The target was the protein with UniProt accession Q58428, or possibly one domain of it.

Target sequence: SGGKDINYIEVNYEIKKGSLFPPGFVDCNENISYNDEVVLIKDDTFLGIGRALMSGFEMKKAKHGALVNIRNVKS

Starting antibody Fv, numbered sequentially along each chain: VH: QITLKESGPTLVKPTQTLTLTCSFSGFSLTTSGMGVGWIRQPPGKALEWLALIDYNDFKIHTTSLKTRLTISKDTSKNQVVLTMTNMDPVDTATYYCAREYHDWYSGSQYFDYWGQGTTVTVSS VL: ELVLTQPPSVSAAPGQKVTISCSGSSSNIELNYVSWYQQLPGTAPKLLIYDNNKRPSGIPDRFSGSKSGTSATLGITGLQTGDEADYYCGTWDSIRYGYVFGGGTELTVL

Folding the sequences together gives this model.
């Protein structure tokens, strides 16, 4: 369907390797699936790469626990 | 001083519905980050988390028992109620309520204050 | 099968040191905060360690926690007979979307 082909997750802070928790999450491609590789962005700027712990649809609803395993952060 | 206390029947028959009330003081479920969870422990066995309700009325139940559990709160009375349908002898356990703390920024989460527990026996 | 695996029992003499392990996965121990709970005989559990390695007020520094990868460890030094208890690790599991406890470890002080 339309829109970007990239599995993006928009965050509101400068990330570090480890966990993305719900308060840092802004928005995402809801078509992300569990275990997909994802691209973390802030203000349209690439920040790093992670692996999804749930679908993008579920991320938009989540209130507890890690959403993404952030594996690589742009230096 | 933070306290929690469980109340309800101590003996139920198979197929009956169990209703347990957690009455607490020293904190409020209107305070950001506060929640109450239910945990049970069959005799001689491990702790098993059952359900959680927080200040925003966010509710989560353990997947294996989701269709049998209902959790609710009455913020004005400082109470949380757990209902479990279709009780079976394997559900015999001590049932605890505990305060859950969740820090939105860090994602920190733990159960820092526990009630004394109430033992429920399911028998004919 | 248990989501978090702990040894069923450990023992040591008074004054000695023990460690209790808790093995899980990336969706729980690695990426979420780990807590430890102490349950003395006939009593309710009590929070012993939170946020992987922090002690609540009133917990002596001979209790410690650590985490590496998908494994967490509770350390207890200077063992006392009053430390005889069951010990549980606990954490959120992001895949199961719920809280999980380990199977528990019975500590005996001989």
């Amino acid at each position: 369907s339309g829109g970007k082909d990239i599995n993006y997750i928009e965050v509101n802070y400068e990330i570090k390797k480890g966990s993305l928790f719900p308060p840092g999450f802004v928005d995402c491609n809801e078509n992300i699936s569990y275990n997909d590789e994802v691209v973390l962005i802030k203000d349209d700027t690439f920040l790093g790469i992670g692996r999804a712990l749930m679908s993008g649809f579920e991320m938009k609803k989540a209130k507890h626990g890690a959403l993404v395993n952030i594996r690589n952060v742009k230096s | 001083q933070i306290t929690l206390k469980e109340s309800g029947p101590t003996l139920v028959k198979p197929t009956q519905t169990l209703t347990l009330t957690c009455s607490f003081s020293g904190f409020s479920l209107t305070t950001s980050g506060m929640g109450v969870g239910w945990i049970r422990q069959p005799p001689g066995k491990a702790l098993e988390w059952l359900a959680l309700i927080d200040y925003n009325d966010f509710k989560i139940h353990t997947t294996s028992l989701k269709t049998r559990l209902t959790i609710s709160k009455d913020t004005s009375k400082n109470q949380v109620v757990l209902t479990m349908t279709n009780m079976d002898p394997v559900d015999t356990a001590t049932y605890y309520c505990a305060r859950e703390y969740h820090d939105w920024y860090s994602g920190s989460q733990y159960f820092d204050y526990w009630g004394q527990g109430t033992t429920v026996t399911v028998s004919s | 099968e248990l989501v978090l695996t702990q040894p069923p029992s450990v023992s040591a003499a008074p004054g000695q040191k023990v460690t209790i392990s808790c093995s899980g996965s990336s969706s729980n121990i690695e990426l979420n905060y780990v807590s430890w709970y102490q349950q003395l005989p006939g009593t309710a559990p009590k929070l012993l360690i939170y946020d992987n390695n922090k002690r609540p007020s009133g917990i002596p520094d001979r209790f410690s926690g650590s985490k590496s990868g998908t494994s967490a460890t509770l350390g207890i030094t200077g063992l006392q007979t009053g430390d005889e208890a069951d010990y549980y690790c606990g954490t959120w599991d992001s895949i199961r979307y719920g809280y999980v406890f380990g199977g528990g470890t019975e500590l005996t002080v001989l």

All structures and binding outcomes described here were computed, and none was measured in an experiment.

## Step 1: heavy N56A+Q109L

Heavy Asn56, in CDR-H2, had no consistent contact with the target, while heavy Gln109, in CDR-H3, only grazed target His64. With alanine and leucine in their places, the variant probably underperformed in silico, and the starting design remained the parent sequence.

Heavy Ala56 stayed clear of the target and Leu109 settled against target His64. However, heavy Phe58 and Trp104 lost contacts with target His64 and Lys63, respectively. Light Tyr97 gained a contact with target Met54 but lost its hydrogen bond to the His64 backbone. Leucine may have crowded this site, although the effects of the two mutations could not be separated.

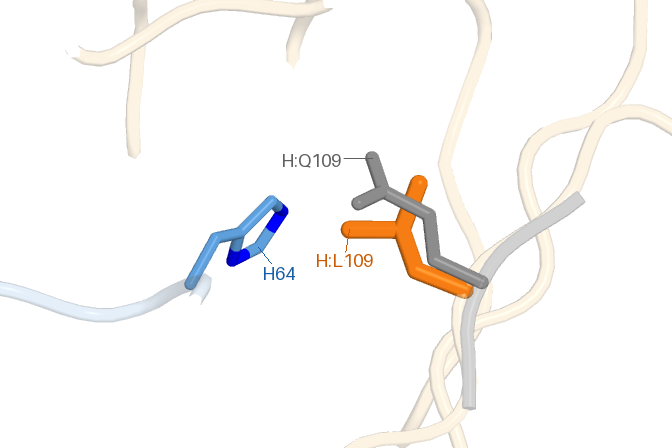
Heavy Q109L beside target His64, with the old side chain in gray, the new one in orange and the target in blue. These views use one predicted model apiece and draw its polar contacts as dashes; the text goes by what most predictions agree on, which may be fewer bonds.

## Step 2: heavy N56M+H102S

Here methionine replaced the unengaged heavy Asn56, and serine replaced heavy His102, a CDR-H3 residue that lay against target His64. The pair came out behind in the prediction and was dropped.

Heavy Met56 merely brushed target Lys63, and heavy Ser102 hardly reached target His64, which lost its hydrogen bonds with heavy Glu100 and light Tyr97. Heavy Trp104 gained a hydrogen bond to the target Lys63 backbone, and heavy Tyr105 met target Pro23. These gains apparently did not offset the looser hold on His64.

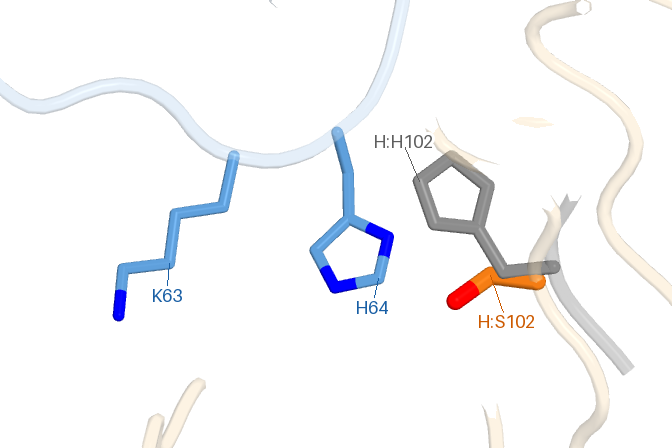
Heavy H102S with target Lys63 and His64.

## Step 3: light L31S+N32Q

Both mutations fell in CDR-L1. Light Leu31 made a backbone hydrogen bond to target Ser19 and leaned on target Leu53 and Asn69, while light Asn32 hydrogen-bonded to the backbone of target Ala66. The variant was predicted to bind better and became the parent sequence.

Light Ser31 kept the backbone bond but gave up the leucine's packing. Light Gln32 kept its bond and now also rested against Ala66. Elsewhere, heavy Tyr105 reached target Pro23, heavy Glu100 lost its bond to target His64, and light Ser94 left target Leu53. Glutamine's extra methylene may have allowed a closer fit with the same amide chemistry, but neither mutation was tried alone.

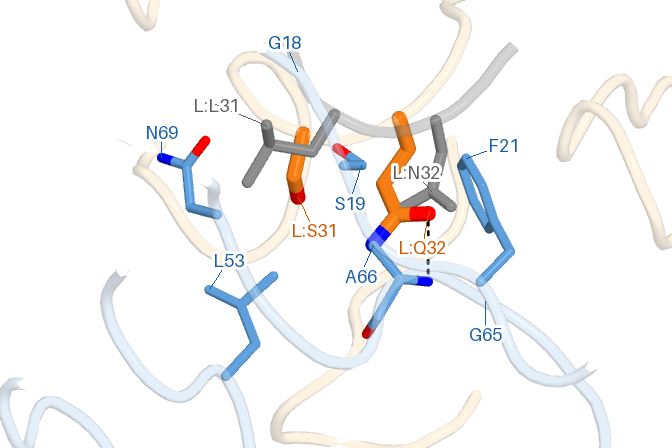
Light L31S+N32Q among target residues including Ser19, Leu53, Ala66 and Asn69.

## Step 4: heavy H102Y

Heavy His102, still resting on target His64, was changed to tyrosine. The prediction was essentially level with that for the parent sequence, so histidine stayed.

Heavy Tyr102 preserved the contact and added a hydrogen bond to the backbone of target Gly65, while heavy Trp104 slipped off target Pro23. The gain and the loss may have cancelled.

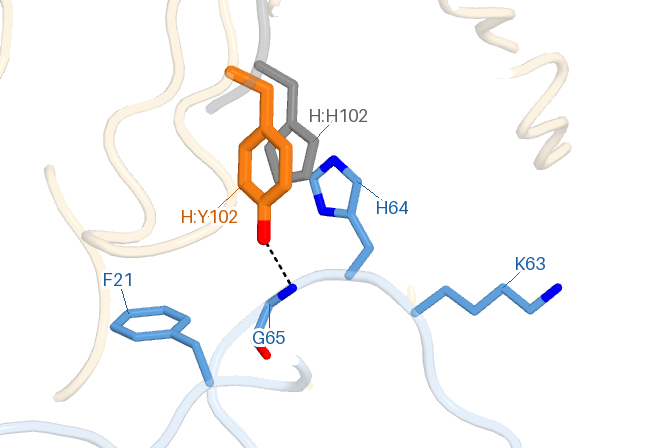
Heavy H102Y with target Phe21, Lys63, His64 and Gly65.

## Step 5: heavy H102W

Tryptophan next took the place of heavy His102 beside target His64. It underperformed in silico and was not kept.

The indole still lay against His64 and no other contact changed, so the contacts did not explain the result. Perhaps a site that tolerated a single ring was less suited to a fused pair.

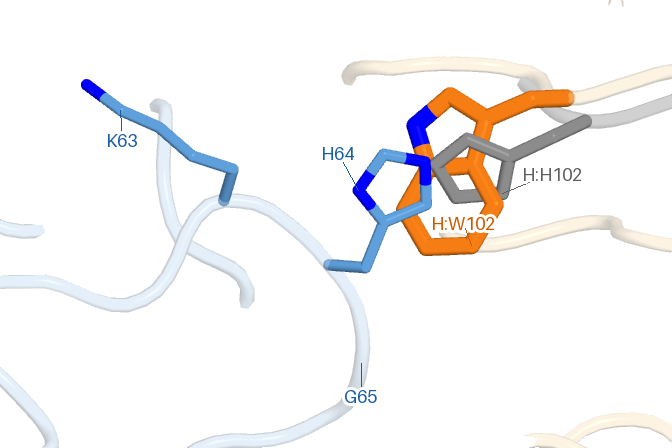
Heavy H102W with target Lys63, His64 and Gly65.

## Step 6: light Q32V

Light Gln32, which touched target Ala66 and hydrogen-bonded to its backbone, became valine. This variant was predicted to bind far worse, and glutamine was retained.

The antibody could no longer be placed reliably on the target, so its new contacts were uncertain. Valine is short, branched and unable to hydrogen-bond through its side chain, and it plausibly removed an anchor that both asparagine and glutamine had supplied.

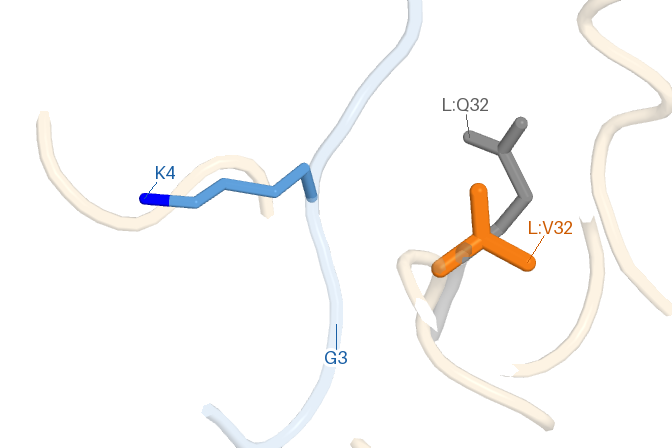
Light Q32V, with the old binder superposed on the new pose and target Gly3 and Lys4 drawn.

## Step 7: heavy F58N

In CDR-H2, asparagine replaced heavy Phe58, whose ring lay across target Lys63 and His64. The mutation came out slightly ahead in the prediction and joined the parent sequence.

Heavy Asn58 touched only Lys63. The ring was apparently dispensable, and a smaller polar group may have been a more comfortable neighbor for the charged lysine.

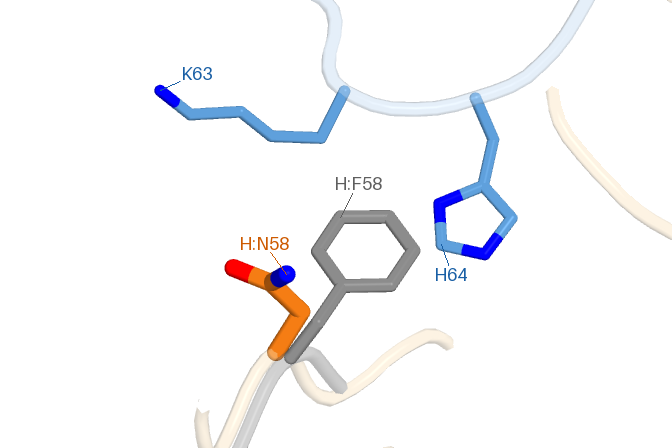
Heavy F58N with target Lys63 and His64.

## Step 8: heavy Q109I

Heavy Gln109, at the edge of target His64, was changed to isoleucine. Predicted binding was about the same, and the parent sequence stood.

Heavy Ile109 made fuller contact with His64, and light Glu30 formed a salt bridge with target Arg51. Neither addition brought a net benefit. Together with the earlier leucine variant, this suggested that hydrophobic packing at this position offered little.

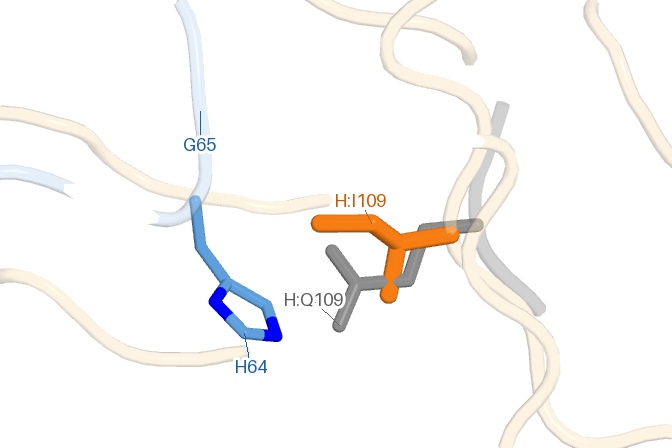
Heavy Q109I with target His64 and Gly65.

## Step 9: heavy Q109G

Glycine then removed the side chain of heavy Gln109, which had skimmed target His64. The variant came out behind in the prediction and was set aside.

Heavy Gly109 made no lasting target contact. Heavy His102 lost a hydrogen bond that it had by then formed with target His64, and heavy Trp104 traded target Pro22 for His64. Glycine's backbone freedom may have unsettled CDR-H3.

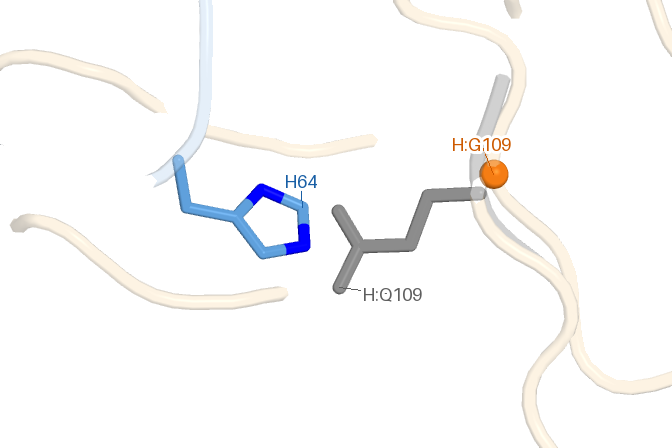
Heavy Q109G beside target His64.

## Step 10: heavy Y105M

Heavy Tyr105, in CDR-H3, sat against target Pro23 and was mutated to methionine. The parent sequence outperformed this variant in silico and was kept.

Heavy Met105 still reached Pro23, and heavy Gln109 drew closer to target His64. Yet heavy Asn58 left target Lys63, heavy Trp104 left target Pro22, and heavy His102 lost its hydrogen bond to His64. Aromatic rings stack well on proline, and a flexible methionine probably braced the loop less effectively.

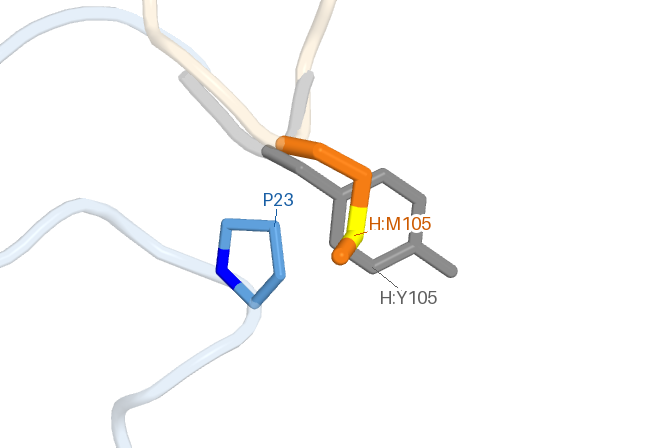
Heavy Y105M beside target Pro23.

## Step 11: heavy Q109S

Serine now replaced heavy Gln109, still only in marginal contact with target His64. It outperformed glutamine in silico and was carried forward.

Heavy Ser109 had no persistent target contact, so direct interactions did not account for the gain. Serine may have avoided the bulk of glutamine, leucine and isoleucine without loosening the backbone as glycine can.

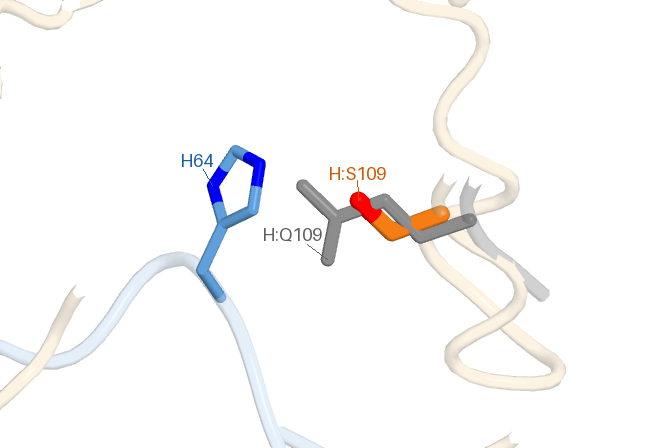
Heavy Q109S beside target His64.

## Step 12: heavy G107F

Heavy Gly107, a CDR-H3 residue that just brushed target Phe21, was changed to phenylalanine. The variant was predicted to bind worse, and glycine stayed.

The new ring contacted target Pro22, Pro23, Lys63 and His64. Heavy Asp54 and Tyr105 gained hydrogen bonds to target His64 and Lys16, respectively, and light Tyr33 met target Phe21. But heavy Trp104 lost both prolines, and heavy Glu100 lost the His64 bond it had regained. The phenylalanine seemed to have displaced interactions worth more than those it added.

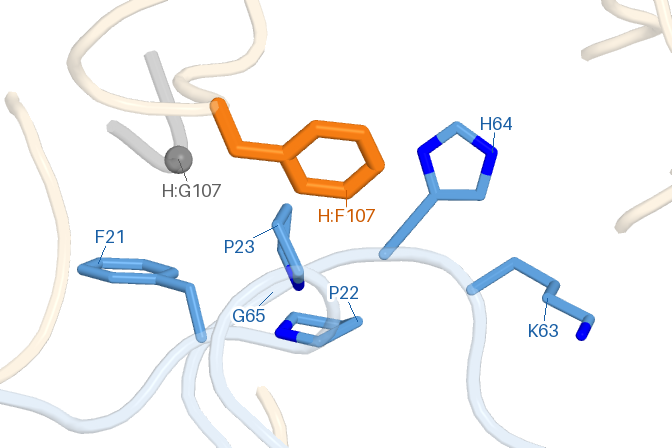
Heavy G107F with target Phe21, Pro22, Pro23, Lys63, His64 and Gly65.

## Step 13: light W92N

Light Trp92, in CDR-L3, covered target His64 and Gly65. With asparagine there, the design came out far behind in the prediction, and the mutation was discarded.

No dependable arrangement of the complex emerged. A broad indole can lie flat against the backbone that glycine leaves exposed, and a small amide presumably could not replace that surface.

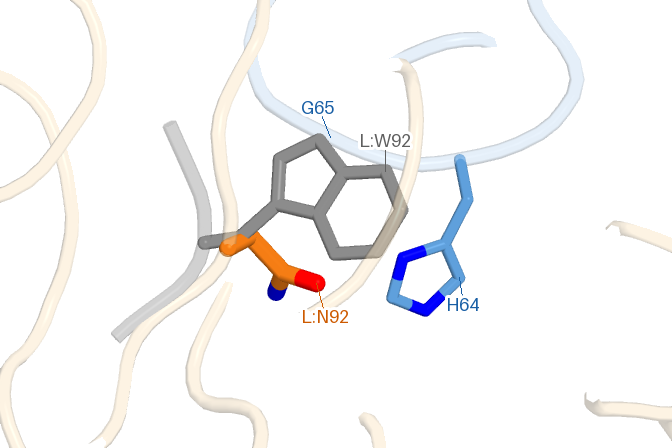
Light W92N with target His64 and Gly65.

## Step 14: light S94V

Also in CDR-L3, valine replaced light Ser94, which hydrogen-bonded to the backbone of target Ala66. The variant underperformed by a wide margin in silico, leaving the parent sequence unchanged.

Its position on the target was too uncertain for contacts to be assigned. Loss of the hydroxyl, or a branched side chain crowding the target backbone, could each have been responsible.

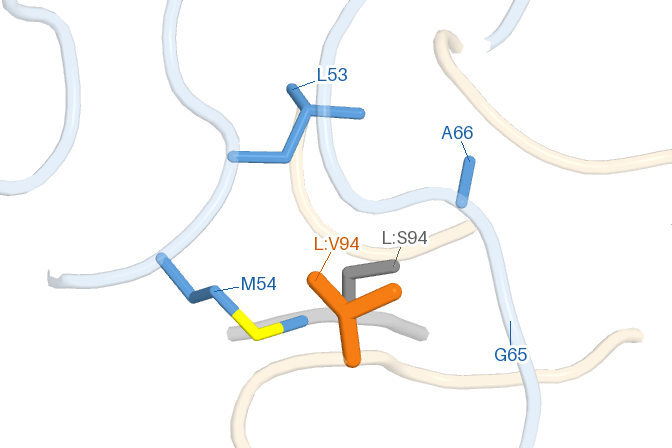
Light S94V with target Leu53, Met54, Gly65 and Ala66.

## The resulting design

The best design carried light L31S+N32Q and heavy F58N+Q109S. It was predicted to bind far better than the start, and its interface was modelled with moderate confidence.

Final sequence: VH: QITLKESGPTLVKPTQTLTLTCSFSGFSLTTSGMGVGWIRQPPGKALEWLALIDYNDNKIHTTSLKTRLTISKDTSKNQVVLTMTNMDPVDTATYYCAREYHDWYSGSSYFDYWGQGTTVTVSS VL: ELVLTQPPSVSAAPGQKVTISCSGSSSNIESQYVSWYQQLPGTAPKLLIYDNNKRPSGIPDRFSGSKSGTSATLGITGLQTGDEADYYCGTWDSIRYGYVFGGGTELTVL

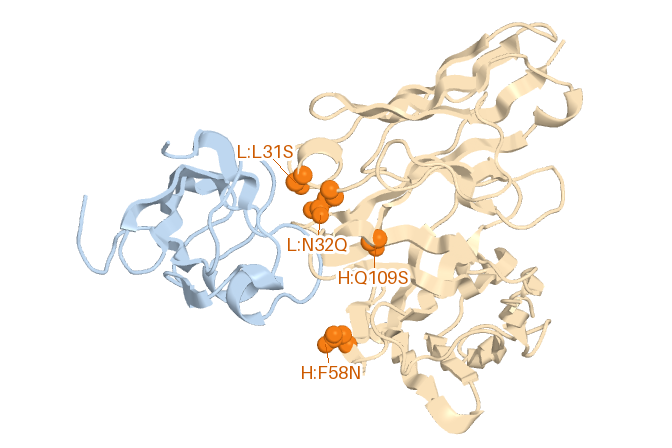
The whole final complex, with the target in pale blue, the antibody in pale orange and the side chains that differ from the start as orange spheres.

## What the predictions favored

The predictions favored a binder that enclosed the target loop from Ala62 to Ala66. In the light chain, this meant a broad aromatic at Trp92 and hydrogen-bonding side chains at Gln32 and Ser94, both facing the target Ala66 backbone. Light Tyr97 bonded to the backbone of target Lys63 and His64, while light Ser31 and Ile95 held target Ser19 and Tyr34 nearby. Light positions 95 and 97 were never varied.

In the heavy chain, histidine or tyrosine suited position 102 against target His64, alongside the unvaried Ile60 and Glu100. The aromatic heavy Trp104 and Tyr105 covered the target's Pro22 and Pro23 patch. Small polar residues did best at heavy 109 and, by a slight margin, at heavy 58.

The largest predicted losses came from valine at light 32 or 94 and asparagine at light 92. In the heavy chain, the predictions also argued against tryptophan at 102, methionine at 105, phenylalanine at 107 and glycine at 109. Added contacts alone were a poor guide to improvement, particularly when they disturbed those already made to target His64 and the prolines.